# Side-chain swaps in a minibinder against a THEM6-like protein

The target is the THEM6-like protein of Ruditapes philippinarum.

Target sequence: MHGFSVGGEREGFLCLPTDTDFNLLLTERCLLRECDFALLKFWTENYVYDALSSRKAELLQSGRYTCFKYPIRVFEGFDIVTKISFIDEKSFYVTQSILRNADKCLCATVLSVHQIVGTKMSTLLGSKSTTLNKSEFENVVITFQEFHSDYFKQVKDSWKGV

Starting binder: MPRWIRYSLARRQFMRAVERLVRSYRAYSEREAIRIGVAIAQRFFPELPRRRIERTVRRTFRRHFRRDDPAGFLRFLLIVFILLSRFL

In silico complex, binder last:
């Protein structure tokens, strides 16, 4: 049985011409597509999908925040490091770090929220949720959790003025 | 050619093939979905035994194919790819 890796799980990628815009830079759309694949692999290889299936439960991605800082050019290799940064009763909070291979530059980050539907986190993981290392980043993720849990409702309430 | 580059290229070729299948997706029966999954997996993993491919595809369908829609079919095929890649 695998616990979640403290340093995250690394997946390697190559930027191809079909992934780029006019400037031969990796597009957000293509980067997010690769991030989605890395997430799928993460859930598969850590047996999260197996555990969900056993409880007739599902994951629903309920939110994503992307921060881009440096470009990735055509034919550059990059890694996506996928790590669970926080877990609450309803959701996994996953951080993906996009590292350019040539200089190890952190070019982008993606924070995504994955809601469990059909069971509780404590039921799904048992004692695993107590073995995740806390980090200085946890406070930032907790702040995001509070924002995320209320954001859609606040926007919906603003529509009622129509 | 480094192994991670070959894997990255193979994944992209697989994704292109799957996108074509997903665009023509109709509510396949279990038998049809498994047959299609085995056929595409054999094409991309010719070095793996047929029995291993079939077992992986059947198990993946039964455990992880929940939504009878194009996105669910895509997820099913991608999980098959991920699981079979571990044997290489």
């Amino acid at each position: 049985m695998h616990g979640f890796s403290v340093g995250g799980e690394r997946e390697g990628f190559l930027c191809l011409p079909t992934d780029t815009d006019f400037n031969l830079l990796l597009t957000e759309r293509c980067l997010l597509r690769e991030c989605d694949f890395a997430l799928l692999k993460f859930w598969t290889e850590n047996y999260v999908y197996d555990a969900l299936s056993s409880r007739k439960a599902e994951l629903l991605q309920s939110g994503r925040y992307t921060c881009f800082k440096y470009p990735i050019r055509v034919f550059e290799g990059f890694d996506i490091v996928t790590k669970i940064s926080f877990i609450d009763e309803k959701s996994f909070y996953v951080t993906q770090s996009i590292l350019r291979n040539a200089d190890k530059c952190l070019c982008a980050t993606v924070l995504s929220v994955h809601q469990i539907v059909g069971t509780k986190m404590s039921t799904l993981l048992g004692s695993k949720s107590t073995t995740l290392n806390k980090s200085e980043f946890e406070n930032v993720v907790i702040t995001f959790q509070e924002f995320h849990s209320d954001y859609f409702k606040q926007v919906k309430d603003s529509w009622k003025g129509v | 050619m480094p192994r991670w580059i070959r894997y990255s290229l193979a994944r992209r070729q697989f994704m292109r093939a799957v996108e074509r299948l997903v665009r023509s997706y109709r509510a396949y029966s279990e038998r049809e979905a498994i047959r299609i999954g085995v056929a595409i997996a054999q094409r991309f993993f010719p070095e793996l035994p047929r029995r291993r491919i079939e077992r992986t595809v059947r198990r993946t369908f039964r455990r992880h194919f929940r939504r009878d829609d194009p996105a669910g079919f895509l997820r099913f095929l991608l999980i098959v790819f991920i699981l079979l890649s571990r044997f290489l």

Every structure and binding effect here comes from computation rather than measurement.

## Binder helices 1 and 4

Round 1 tries W4V + R86M, and predicted affinity decreases sharply. In the starting baseline, W4 of helix 1 lies against target G12, F13 and L14, while R86 of helix 4 only grazes the target. The variant cannot be placed reliably. Valine may be too small to replace the indole ring, though either swap could contribute.

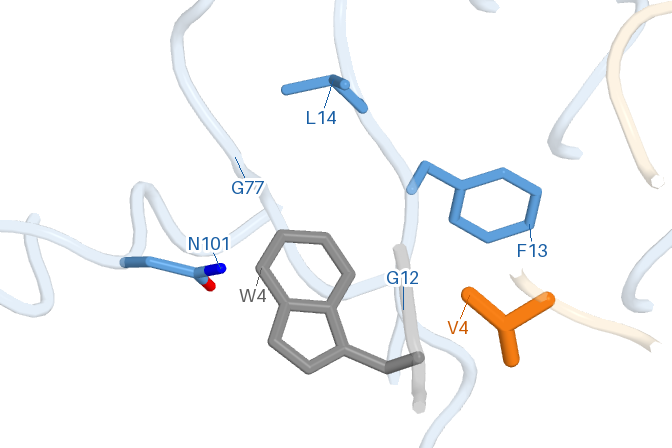
W4V overlaid on the baseline pose by target G12, F13 and L14, with the old side chain gray, the new orange and the target blue. Throughout, dashed lines are the polar contacts of just the one model drawn; the text goes by what most predictions agree on, which may be fewer bonds.

Round 2, L78H + F81L, is a large predicted loss. On helix 4, L78 rests on target L40 and F81 brushes target F37. No dependable pose emerges, but polar histidine is plausibly a poor partner for the target's leucine.

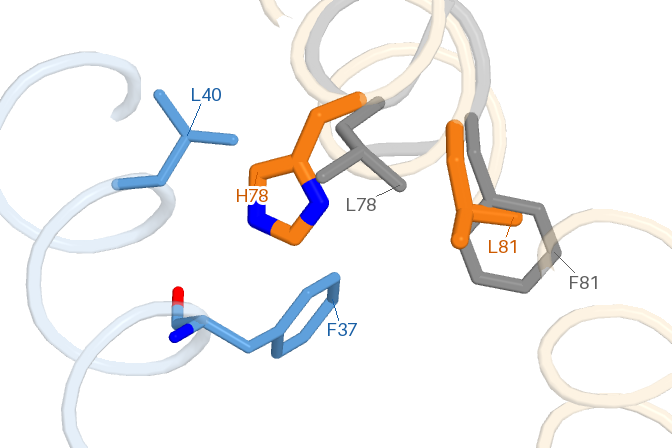
L78H + F81L overlaid near target F37 and L40.

## Around target E34, F37 and D50

With R11N + R63I + R66K in round 3, computed binding goes far down. Binder R11 lies across target F13 and F37 and forms a salt bridge with E34. Binder R63 pairs with target D50, and binder R66 hydrogen-bonds to target S53. The new contacts are uncertain, but neither asparagine nor isoleucine can keep a salt bridge, a likely cost.

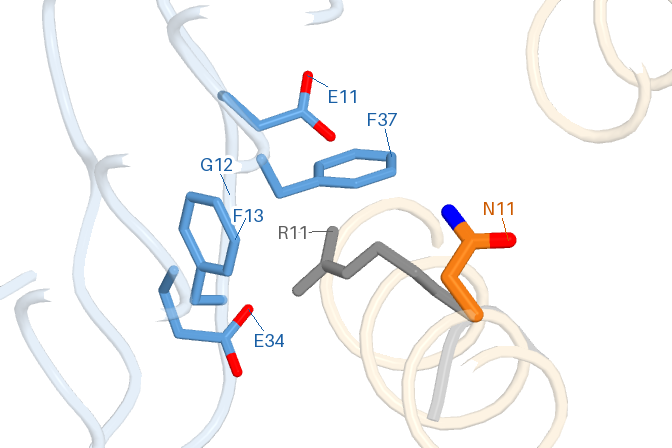
R11N overlaid near target F13, E34 and F37.

Round 4's R12Q + I82F comes out far behind in the prediction, with no trustworthy pose. Binder R12 bridges target D19 and E34, while binder I82 nestles among target F37, L40, K41 and T44. Glutamine gives up the charge, and phenylalanine may crowd the isoleucine's site.

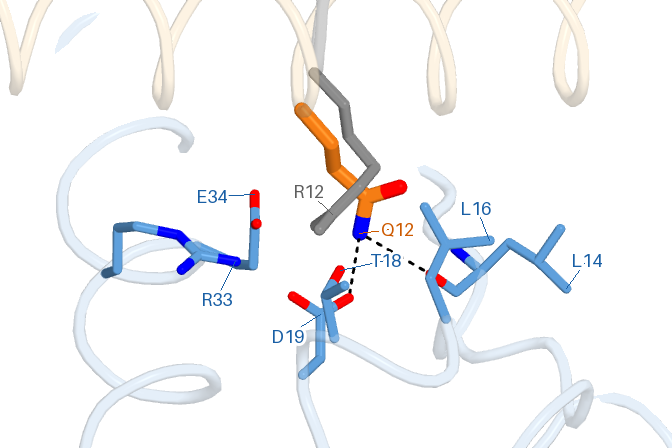
R12Q beside target D19, R33 and E34.

R11Y + R75Q + I79V, in round 5, is expected to be a much weaker binder. Binder R75 and I79 both lean on target L40, and I79 also reaches target Y49. Shorter side chains may thin this packing while tyrosine forfeits binder R11's salt bridge, although the variant's placement is unresolved.

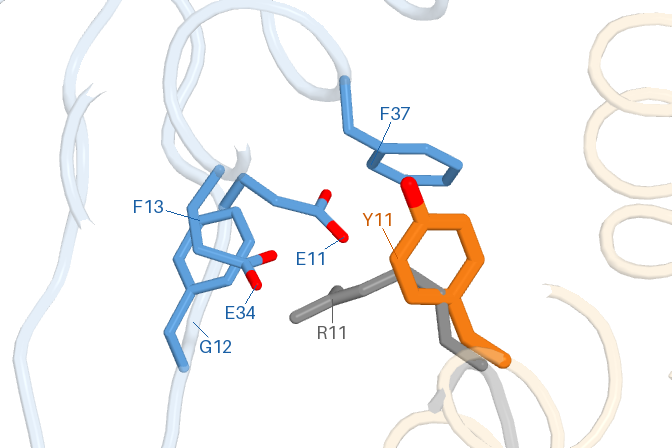
R11Y overlaid near target F13, E34 and F37.

Round 6 combines W4Y + R11N + L78E, and predicted affinity decreases steeply. On the baseline pose, these swaps would shrink the ring over target L14, remove a bridge to target E34 and set a charge beside hydrophobic target L40. Any could matter, and there is no reliable structure to consult.

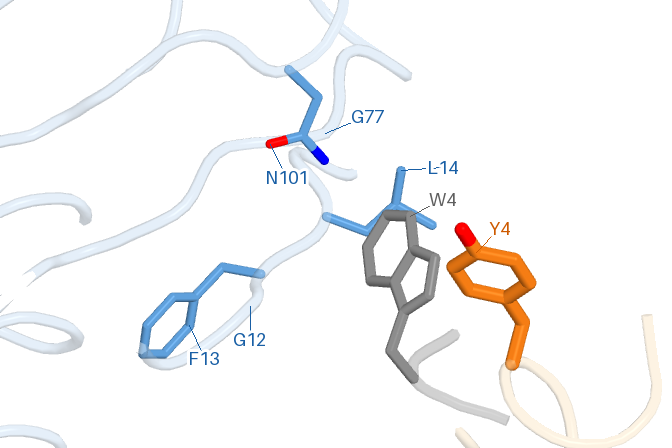
W4Y overlaid near target G12, F13 and L14.

## The target strand at G12 to L14 and the helical face

Round 7 brings S8N + R43K and a predicted gain. Binder S8 only skims the target strand, whereas N8 hydrogen-bonds to the backbone of target G12 and rests against F13. Binder position 43, on helix 2, makes no lasting contact either way, so asparagine's longer reach is the likelier, though unisolated, cause. Both swaps enter the baseline.

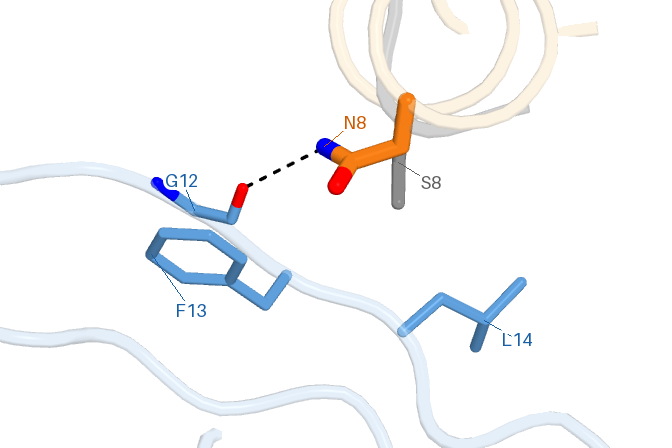
S8N beside target G12, F13 and L14.

In round 8, Y7F + R12M + R63D sends computed binding far down, leaving no credible pose. Binder Y7 has only glancing contacts. Methionine cannot keep binder R12's two salt bridges, and D63 would face target D50 with a like charge, so electrostatics may explain the drop.

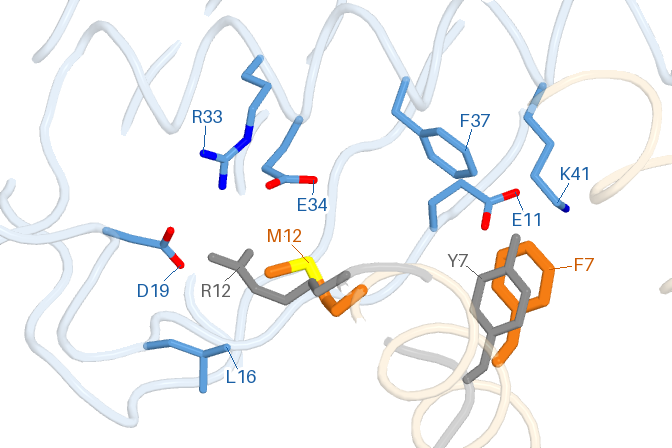
R12M and Y7F among target E11, D19, E34 and F37.

Round 9, N8D + R63E + H64A, comes out behind in the prediction. Binder D8 still touches target F13, but its backbone hydrogen bond moves from target G12 to L14. On helix 3, E63 puts a like charge where the bridge to target D50 was, and A64 loses contact with target Y49 and D50. These last two changes look the more costly.

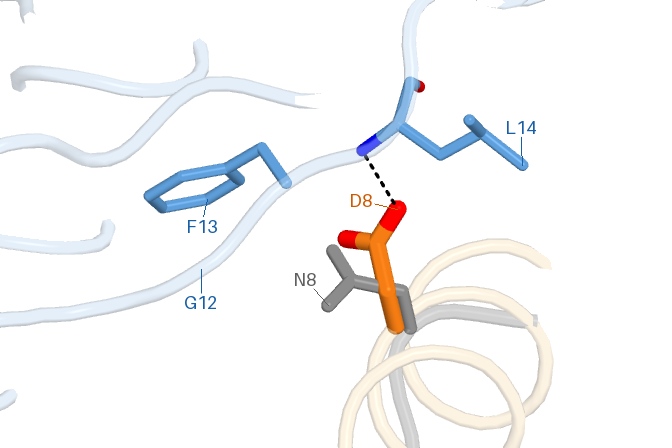
N8D beside target G12, F13 and L14.

For R12E + R75L + I82M in round 10, the result is a large predicted loss. The pose is uncertain, but binder E12 would sit by target D19 and E34, probably turning attraction into repulsion. The other swaps may also disturb packing on target L40.

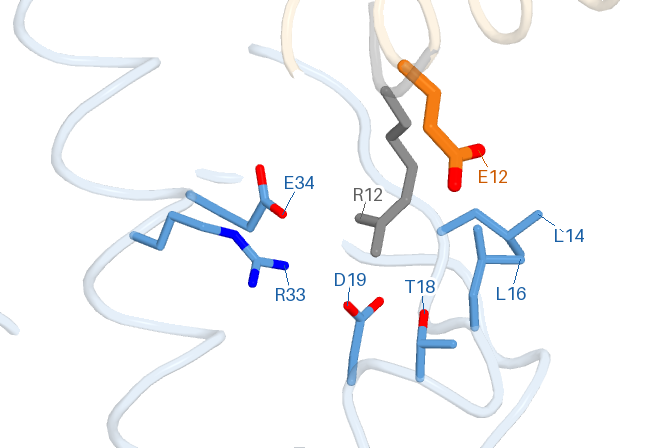
R12E overlaid near target D19, R33 and E34.

## The rim at target R33, Y49 and E58

Round 11 tests M15E + H64Y, and predicted affinity increases. Binder E15 grazes target R33 and F37, where methionine had no steady contact. Binder Y64, like histidine, meets target Y49 and hydrogen-bonds to D50, while binder R11 slips off target F13. The contacts do not clearly explain the gain. Both swaps carry forward.

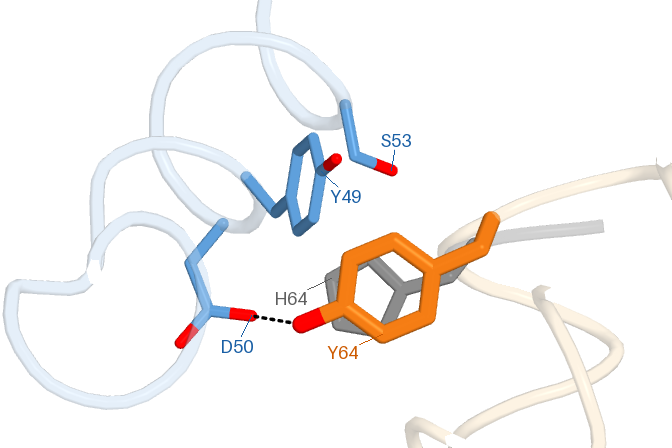
H64Y beside target Y49, D50 and S53.

Round 12's E15Q + R67F + L74R comes out ahead in the prediction and becomes the baseline. In a binder loop, F67 settles against target E58, a contact arginine lacked. Binder Q15 stays marginal, and position 74 still has no stable partner. Target F13 regains binder R11 but loses binder W4. The added loop packing may help, but no swap is tested alone.

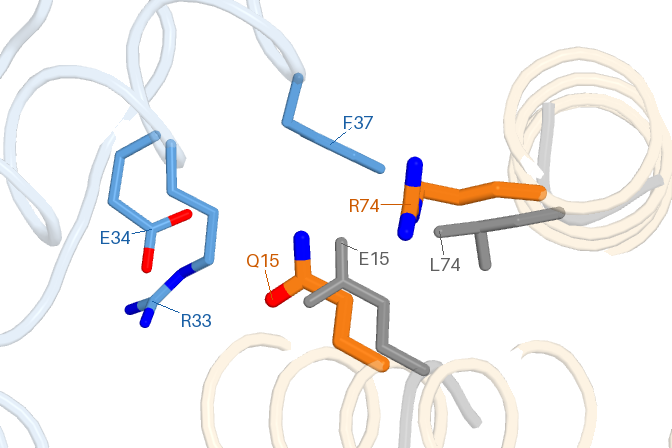
E15Q and L74R with target R33, E34 and F37.

## The target helix from E34 to T44

With F81D + I82M + L83N, round 13 is expected to give a far weaker binder. Baseline I82 contacts target F37, L40 and K41, and binder L83 covers target T44. The variant finds no convincing pose. Adding a charge and an amide around position 82 probably spoils the hydrophobic face of helix 4.

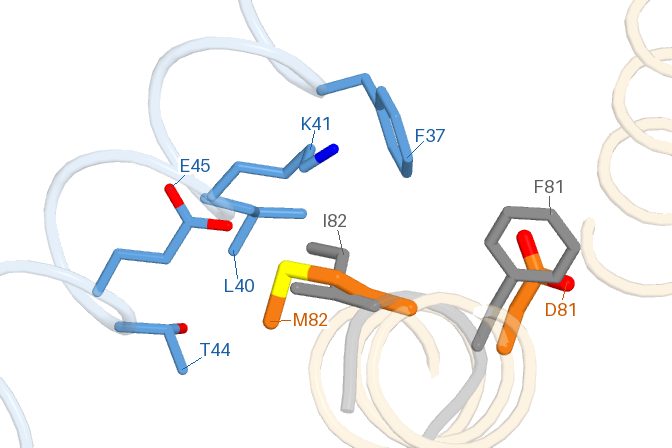
I82M and F81D by target F37, L40, K41 and T44.

Round 14, R11K + L83F, leaves computed binding about level, and the baseline stays. Binder K11 keeps target E34 and F37 and trades target F13 for a bridge to E11 and a hydrogen bond to the G12 backbone. Binder F83 still covers target T44. Elsewhere, binder Y7 and Q15 gain hydrogen bonds while N8 loses one. Keeping the charge at 11 and the hydrophobicity at 83 may be why the pair is tolerated.

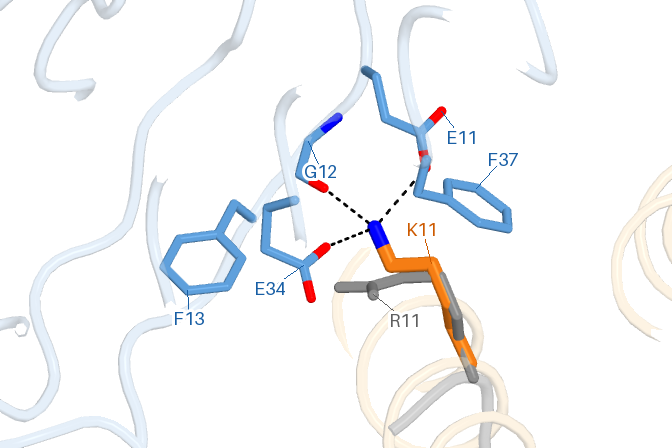
R11K among target E11, G12, E34 and F37.

In round 15, with R12H + R75H + I79H, predicted affinity decreases. Binder H12 holds target D19 and E34 through hydrogen bonds instead of salt bridges. Binder H75 scarcely reaches target L40, and binder H79 leaves it for target T44. Binder N8 gains target L14, but binder R66 and L83 lose target E58 and T44, respectively. The new contacts apparently fail to repay the lost charge pairing and packing.

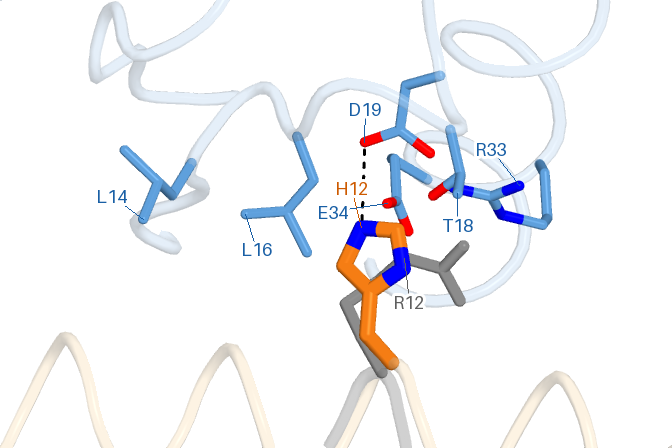
R12H beside target L16, D19 and E34.

## The whole interface

The best design is the round 12 baseline, far ahead of the start in the prediction. It carries S8N + M15Q + R43K + H64Y + R67F + L74R.

Final binder: MPRWIRYNLARRQFQRAVERLVRSYRAYSEREAIRIGVAIAQKFFPELPRRRIERTVRRTFRRYFRFDDPAGFRRFLLIVFILLSRFL

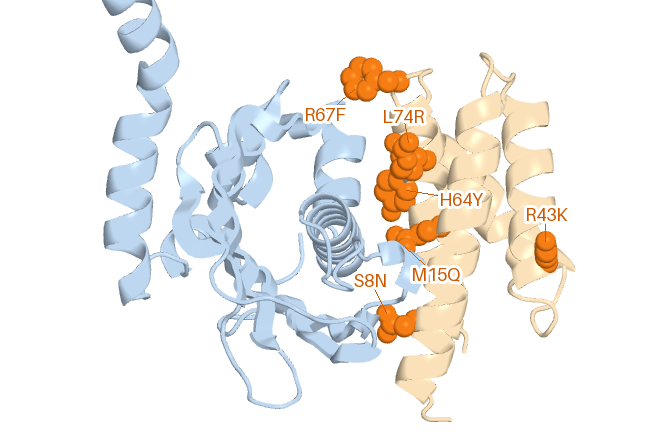
The final complex, with the target pale blue, the binder pale orange and side chains changed from the start as orange spheres.

Because every round changes several residues, preferences at single positions are inferences. The predictions favor positive binder side chains facing the target's acids: arginine or lysine at 11 for E34, arginine at 12 for D19 and E34, and arginine at 63 for D50. They also favor hydrophobic binder residues at 78, 79, 82 and 83, covering target F37, L40, T44 and Y49.

Around this core, the favored binder places W4 and N8 along the target strand, Y64 against target Y49 and D50, and R66 and F67 by target E58. The changes to avoid, as modelled, are neutral or acidic replacements for the salt-bridging arginines, polar groups on the hydrophobic face of helix 4 and, more tentatively, a smaller side chain at binder position 4.